# A helical minibinder against a Rieske domain protein from Ophiocordyceps

A phenylalanine sits on a loop of the target, a Rieske domain-containing protein from Ophiocordyceps, where it meets both the first and second helices of a 93-residue minibinder. Beside it, a strand offers valine and leucine side chains, and farther along the site lie another phenylalanine and several arginines.

Target sequence: MNSTNNYIEPTQQMTSRTDWFCVGKASTFENLASSNRSGTETTLAGQCKAFLIPQEGQEATECTGGSVHNQVIVFAYKGRIHAMDHSCPHSSYPLSRGTVFDIEDFGVVLSAGLTCAKHGWSFDLFSGRGDRGNYRLGLWDVDLRGDEGADKEVWVKRRKAP

Starting binder sequence: QNLKIVEKFIEEAEEYFEENKYDQEYIMEVIIKLLERLLEDLEEDKRKGGNGKYDFDIKELKKLLKELKKNPDAKMLKKVLPFMKKLRKKMQQ

Computed backbone of the complex, before any changes:
């Protein structure tokens, strides 16, 4: 007798959530970044966490696989926590497979970039501006909440499109 | 290189004042780093036999950089920006 309850998580439903939600502690992301020192690589593999964007009123759920649609990735890079759409705006490839690098000139670090592993297109981590075409990285705002000196909570919110 | 650093400073400072600009705190960090690099380069050029063309500018830059680091806000940056625009013009001559 077949079950009539073939419930599938609504992971494919696009969410328009516009408020803040918590994705964990700052130390979690900082430790993740530092623990991948075995090579000189700046890859995000093993250095970030992905979250299914929750429906309003629900808590975030960490993802370990599946479609990157409706997911946000969060990682630490050189003392700053960044959040963005998991899906590459050009190809939909998982950005968690990409590499992060400094953008510098004059011996001054001016910004940072993320290169998607699929086609090698790069995006600025602060503006979202791509190096090719008219594609823009879907950035999320990050807010660190907690007492001075404490291990702060990382809160994220979808950034308003310009 | 010095002119390009000044031009980049002006670009970043003007971006800092744009309405609804993301991450003004980070832009200020970049602004300060650009000023520090410019000062370092001007002092190096002087040490290597400069003719004193930028001696006044070095002194003023040191003062403004110290004040900006102490009060990294829009009010202080509005004080620095005209100096840098004047310096750009001087370097273009």
């Amino acid at each position: 007798m077949n079950s009539t309850n073939n419930y599938i998580e609504p992971t494919q439903q696009m969410t328009s959530r516009t408020d803040w939600f918590c994705v964990g502690k700052a130390s979690t992301f900082e430790n993740l970044a530092s623990s991948n020192r075995s090579g000189t690589e700046t890859t995000l593999a093993g250095q970030c966490k992905a979250f299914l964007i929750p429906q309003e009123g629900q808590e975030a759920t960490e993802c370990t696989g599946g479609s990157v649609h409706n997911q946000v990735i969060v990682f630490a890079y050189k003392g700053r926590i960044h959040a963005m759409d998991h899906s590459c705006p050009h190809s939909s490839y998982p950005l968690s497979r990409g590499t992060v690098f400094d953008i510098e000139d004059f011996g001054v670090v001016l910004s940072a970039g993320l290169t998607c592993a699929k086609h090698g297109w790069s995006f600025d981590l602060f503006s979202g501006r791509g190096d090719r075409g008219n594609y823009r990285l879907g950035l999320w705002d990050v807010d660190l909440r907690g007492d001075e000196g404490a291990d702060k909570e990382v809160w994220v919110k979808r950034r308003k499109a310009p | 290189q010095n002119l390009k650093i000044v031009e980049k400073f002006i670009e970043e400072a003007e971006e800092y004042f744009e309405e609804n600009k993301y991450d003004q705190e980070y832009i200020m960090e970049v602004i300060i780093k650009l000023l520090e690099r410019l000062l370092e380069d001007l002092e190096e050029d002087k040490r290597k036999g400069g003719n004193g063309k930028y001696d006044f500018d070095i002194k003023e830059l040191k003062k403004l950089l110290k004040e900006l680091k102490k009060n990294p806000d829009a009010k202080m940056l509005k004080k620095v920006l005209p100096f840098m625009k004047k310096l750009r013009k001087k370097m273009q001559q």

Every structure and outcome described here comes from a model's prediction, and none from an experiment.

At the start, binder residues K4, I5 and K8 of helix 1 gather around that loop phenylalanine, F106. Helix 2 runs from the target's F126 and R80 across L110 to V108, with binder residues D23 and E29 forming salt bridges to R80. Each trial mutates the template, meaning the best binder so far, and is judged against it.

## Helix 2 beside the F106 loop

Trial 1, R37K, leaves predicted affinity about the same, so the template keeps its arginine. This helix 2 residue donates a hydrogen bond to the backbone of target F106 and rests against V108. Lysine touches both residues without making that bond, while binder K33 gains one to the backbone of target V109. One hydrogen bond may compensate for the other.

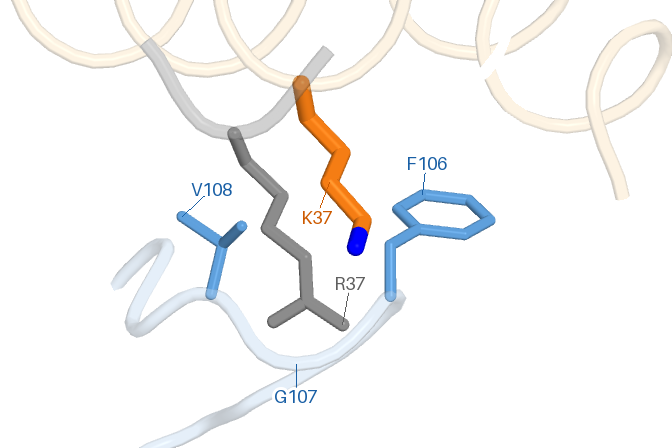
R37K beside target F106, G107 and V108, with the old side chain in gray, the new one in orange and target residues in blue. Each close-up shows one of several predicted models, with close polar atoms joined by dashes; some don't hold up in repeat predictions, and the text doesn't count them.

In trial 2, V30F/K33M, predicted affinity falls sharply. On helix 2 of the template, V30 meets target L110 and K33 lies against target V108. The variant cannot be placed reliably, so its contacts are unknown. A phenyl ring may crowd the space that valine fills, though either mutation could be responsible.

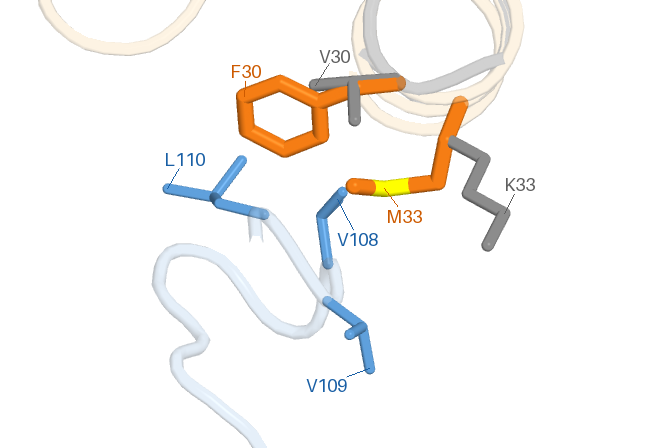
V30F/K33M laid onto the template's pose, near target V108, V109 and L110.

R37H, in trial 3, is expected to hurt. Arginine reaches the backbone of target F106, whereas the histidine variant has no dependable placement. Since lysine is tolerated, the position seems to suit a long, positively charged side chain, and histidine is shorter and mostly neutral.

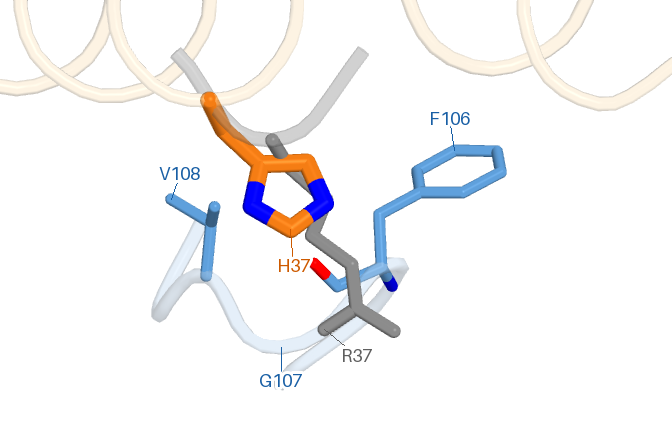
R37H with target F106, G107 and V108.

## Both helices and the strand around L110

Trial 4 combines K4V/V30D, and predicted affinity drops steeply. The mutations replace a helix 1 contact with target F106 and a helix 2 contact with L110, and the resulting arrangement is uncertain. Burying aspartate against leucine would strip water from a charge without supplying a partner, a plausible cost that cannot be separated from the effect of K4V.

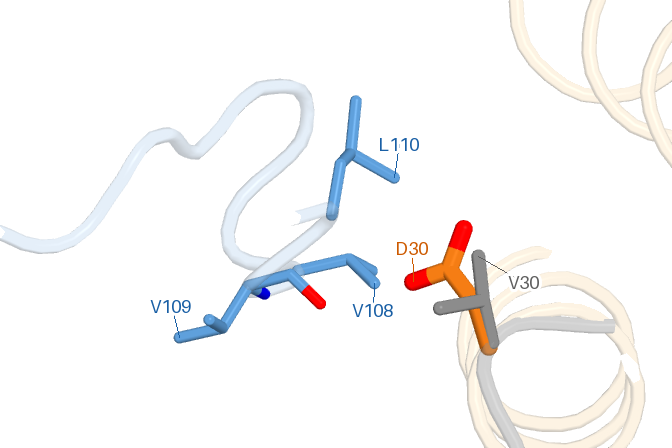
V30D laid onto the template's pose, beside target V108, V109 and L110.

With Q1E/R37H in trial 5, predicted affinity falls. The binder's N-terminal Q1 only grazes target F106, and no trustworthy contacts emerge for the variant. The loss resembles that of R37H alone, so histidine may be enough to explain it.

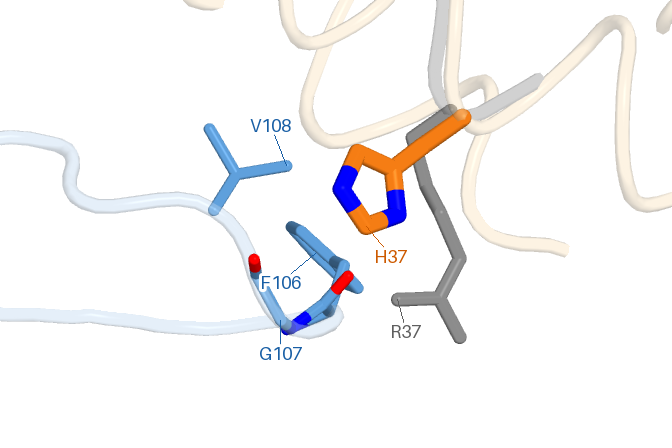
R37H overlaid on the template's pose, with target F106, G107 and V108.

Trial 6, Y22D/V30Q, is expected to hurt badly. Binder Y22, early in helix 2, leans on target F126, S127 and R159. Aspartate lacks its broad ring, while glutamine would bring a polar amide to target L110. Lost nonpolar packing is a reasonable inference, but the variant's position is unresolved and neither mutation is isolated.

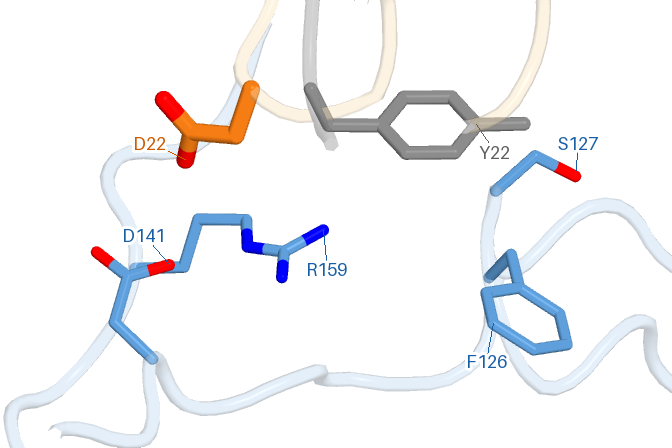
Y22D among target F126, S127, D141 and R159.

The single mutation K33Y in trial 7 lowers predicted affinity greatly. Lysine can lay its flexible hydrocarbon stem against target V108 while keeping its charge in water. A rigid ring may not fit there, or the charge itself may matter; without a reliable structure for the variant, the cause stays open.

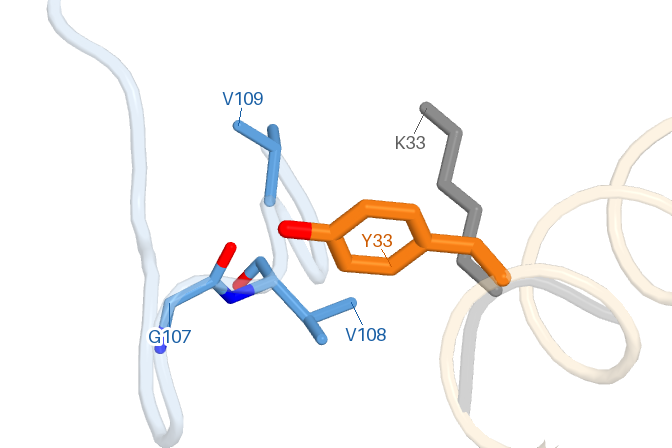
K33Y laid onto the template's pose, next to target G107, V108 and V109.

Trial 8 introduces I5L/Y26N, and predicted affinity falls far below the template's. Binder I5 touches target F106, while Y26 on helix 2 nestles among target R80, L110, S111 and F126. The new contacts cannot be assigned. Leucine preserves hydrophobic character, making the loss of the ring the likelier cause.

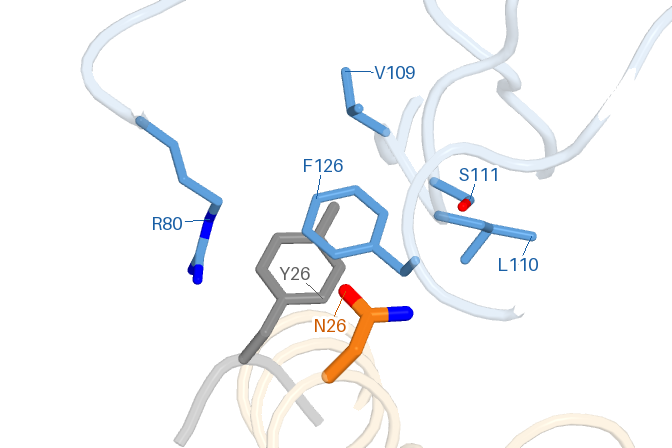
Y26N amid target R80, L110, S111 and F126.

Y26S alone, in trial 9, is expected to hurt severely. Serine keeps a hydroxyl but is too short to span the target surface from L110 to F126, and no convincing complex results. The ring therefore appears to supply something that a small polar group cannot. The starting design remains the template.

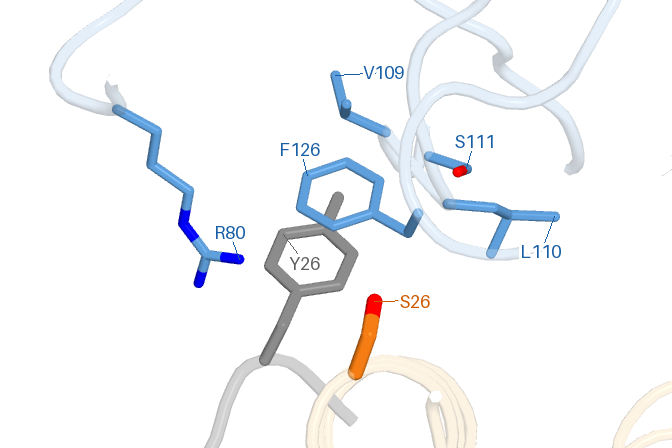
Y26S with target R80, L110, S111 and F126.

## The connecting loop and the surface around F126

In trial 10, N20P/N71Q, predicted affinity rises, and both mutations enter the template. Neither of these binder loop asparagines has a steady target contact. Q71 has none either, and P20, between helices 1 and 2, only brushes target D141.

The larger changes occur elsewhere. Binder Y22 leaves target F126, settles against R80 with a backbone hydrogen bond, and also bonds to the backbone of I81. Binder E29 loses its salt bridge to target R80, and binder R37 its contact with V108. Proline restricts the backbone and may reposition the start of helix 2, although its contribution is not separated from that of N71Q.

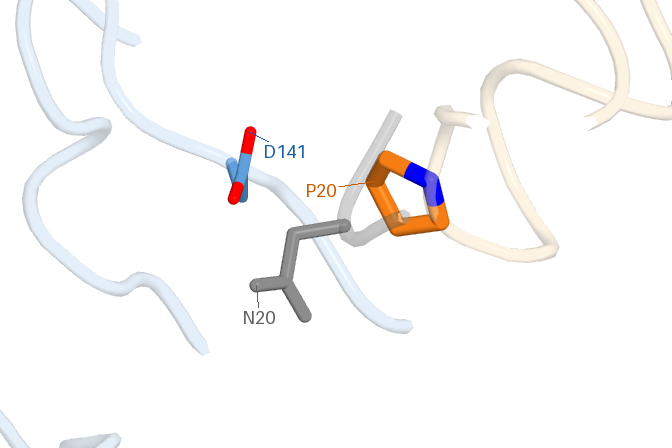
N20P near target D141, with the earlier binder laid onto the new pose.

E19Y, in trial 11, is expected to help greatly and is carried forward. The glutamate in this binder loop scarcely reaches target R159, whereas tyrosine lies against F126 and S127. Nearby, binder E15 gains a salt bridge to target R129, P20 meets target R159, and D23 meets target F126. The new ring probably covers nonpolar surface that Y22 has vacated, and may steady its neighbours as well.

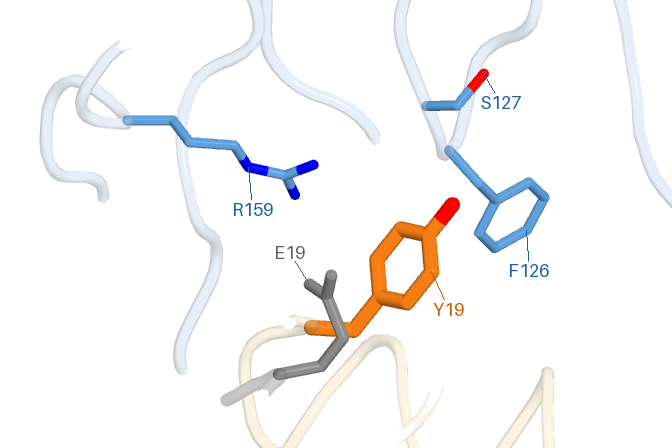
E19Y beside target F126, S127 and R159.

## Helix 1 and the middle of helix 2

Trial 12, E15V/V30E, brings a large fall in predicted affinity and is set aside. Valine on helix 1 cannot keep the salt bridge to target R129, and glutamate would bring a charge to target L110. The variant's placement is uncertain. Every replacement of V30 tried accompanies a large loss, suggesting a need for a compact hydrophobic group, but each comes with a second mutation.

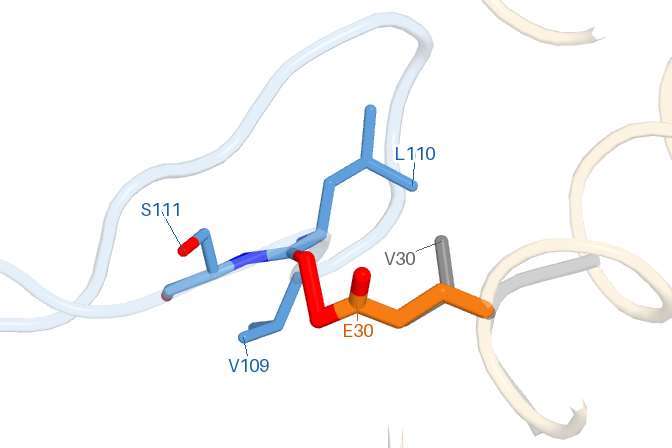
V30E next to target V109, L110 and S111.

E18D/Y26F, in trial 13, raises predicted affinity, and the variant becomes the template. Binder position 18, on helix 1, has no steady target contact with either acid. F26 keeps tyrosine's target neighbours, R80, L110, S111 and F126, so the hydroxyl appears dispensable. Removing it may make the ring easier to bury, but the contacts do not explain the gain, and E18D could contribute.

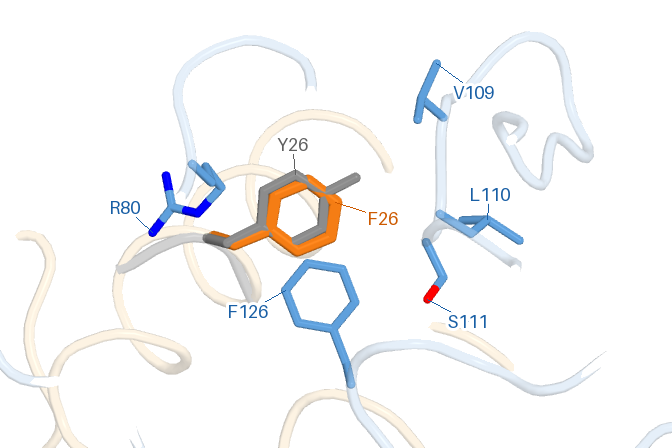
Y26F among target R80, L110, S111 and F126.

Trial 14 pairs I5Q/I27F, with little change in predicted affinity, and neither is kept. Glutamine on helix 1 touches target F106 as isoleucine does. On helix 2, F27 reaches target F126, where I27 has no steady contact. That addition may be worth little, or be offset by the more polar residue at position 5.

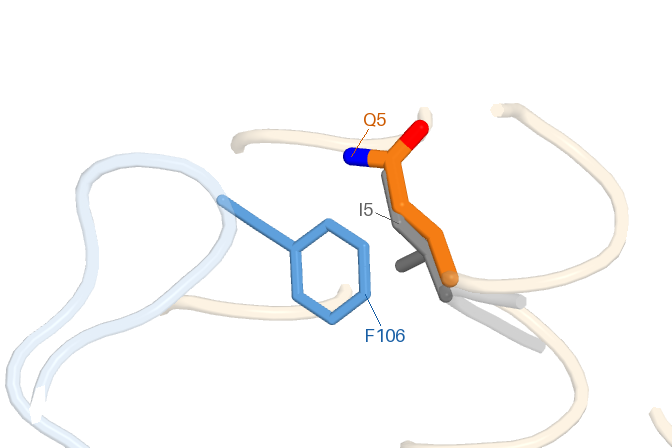
I5Q beside target F106.

Q1S/I27F, in trial 15, is expected neither to help nor to hurt appreciably, and the template stands. Binder F27 again meets target F126, while S1 only skims F106, against which the template's Q1 now rests. In neither pairing does the added ring bring a net gain, though the partner mutations could mask a benefit.

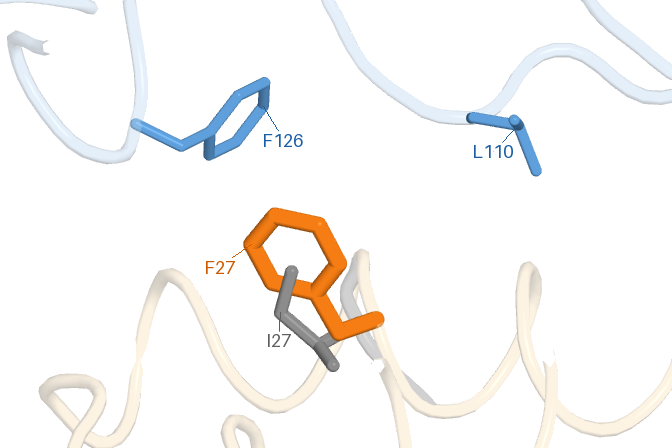
I27F with target L110 and F126.

## The interface as a whole

The best design carries E18D/E19Y/N20P/Y26F/N71Q. Its predicted affinity is far above that of the starting binder, and its interface is modelled with confidence.

Final sequence: QNLKIVEKFIEEAEEYFDYPKYDQEFIMEVIIKLLERLLEDLEEDKRKGGNGKYDFDIKELKKLLKELKKQPDAKMLKKVLPFMKKLRKKMQQ

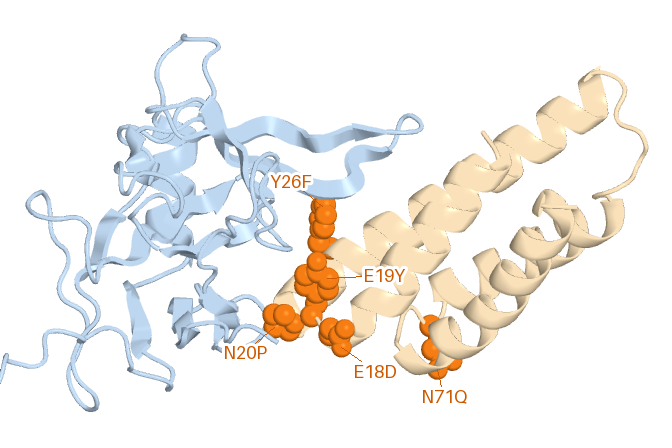
The whole final complex, with the target in pale blue, the binder in pale orange and side chains that differ from the start as orange spheres.

At the centre of the site, the predictions favor an aromatic ring at binder position 26, phenylalanine in the best design, among target R80, L110, S111 and F126. Compact, nonpolar V30 lies against target L110, as does the untested L34. Toward the target's F106 loop, they favor lysine over tyrosine at 33 and a long, positive side chain at 37. Binder positions 1, 4, 5 and 8 surround F106, with some apparent latitude at 1 and 5.

At the other end, the clearest single predicted gain is tyrosine at 19 against target F126. In the favored arrangement, it is accompanied by proline at 20, Y22 against target R80, I81, V142 and L144, and acids at 15 and 23 paired with target R129 and R159, respectively.

The predictions disfavor small polar residues at 26, tyrosine at 33 and histidine at 37. On the weaker evidence of paired mutations, they also argue against charged, polar or bulky groups at 30, and against giving up the ring at 22 or the acid at 15.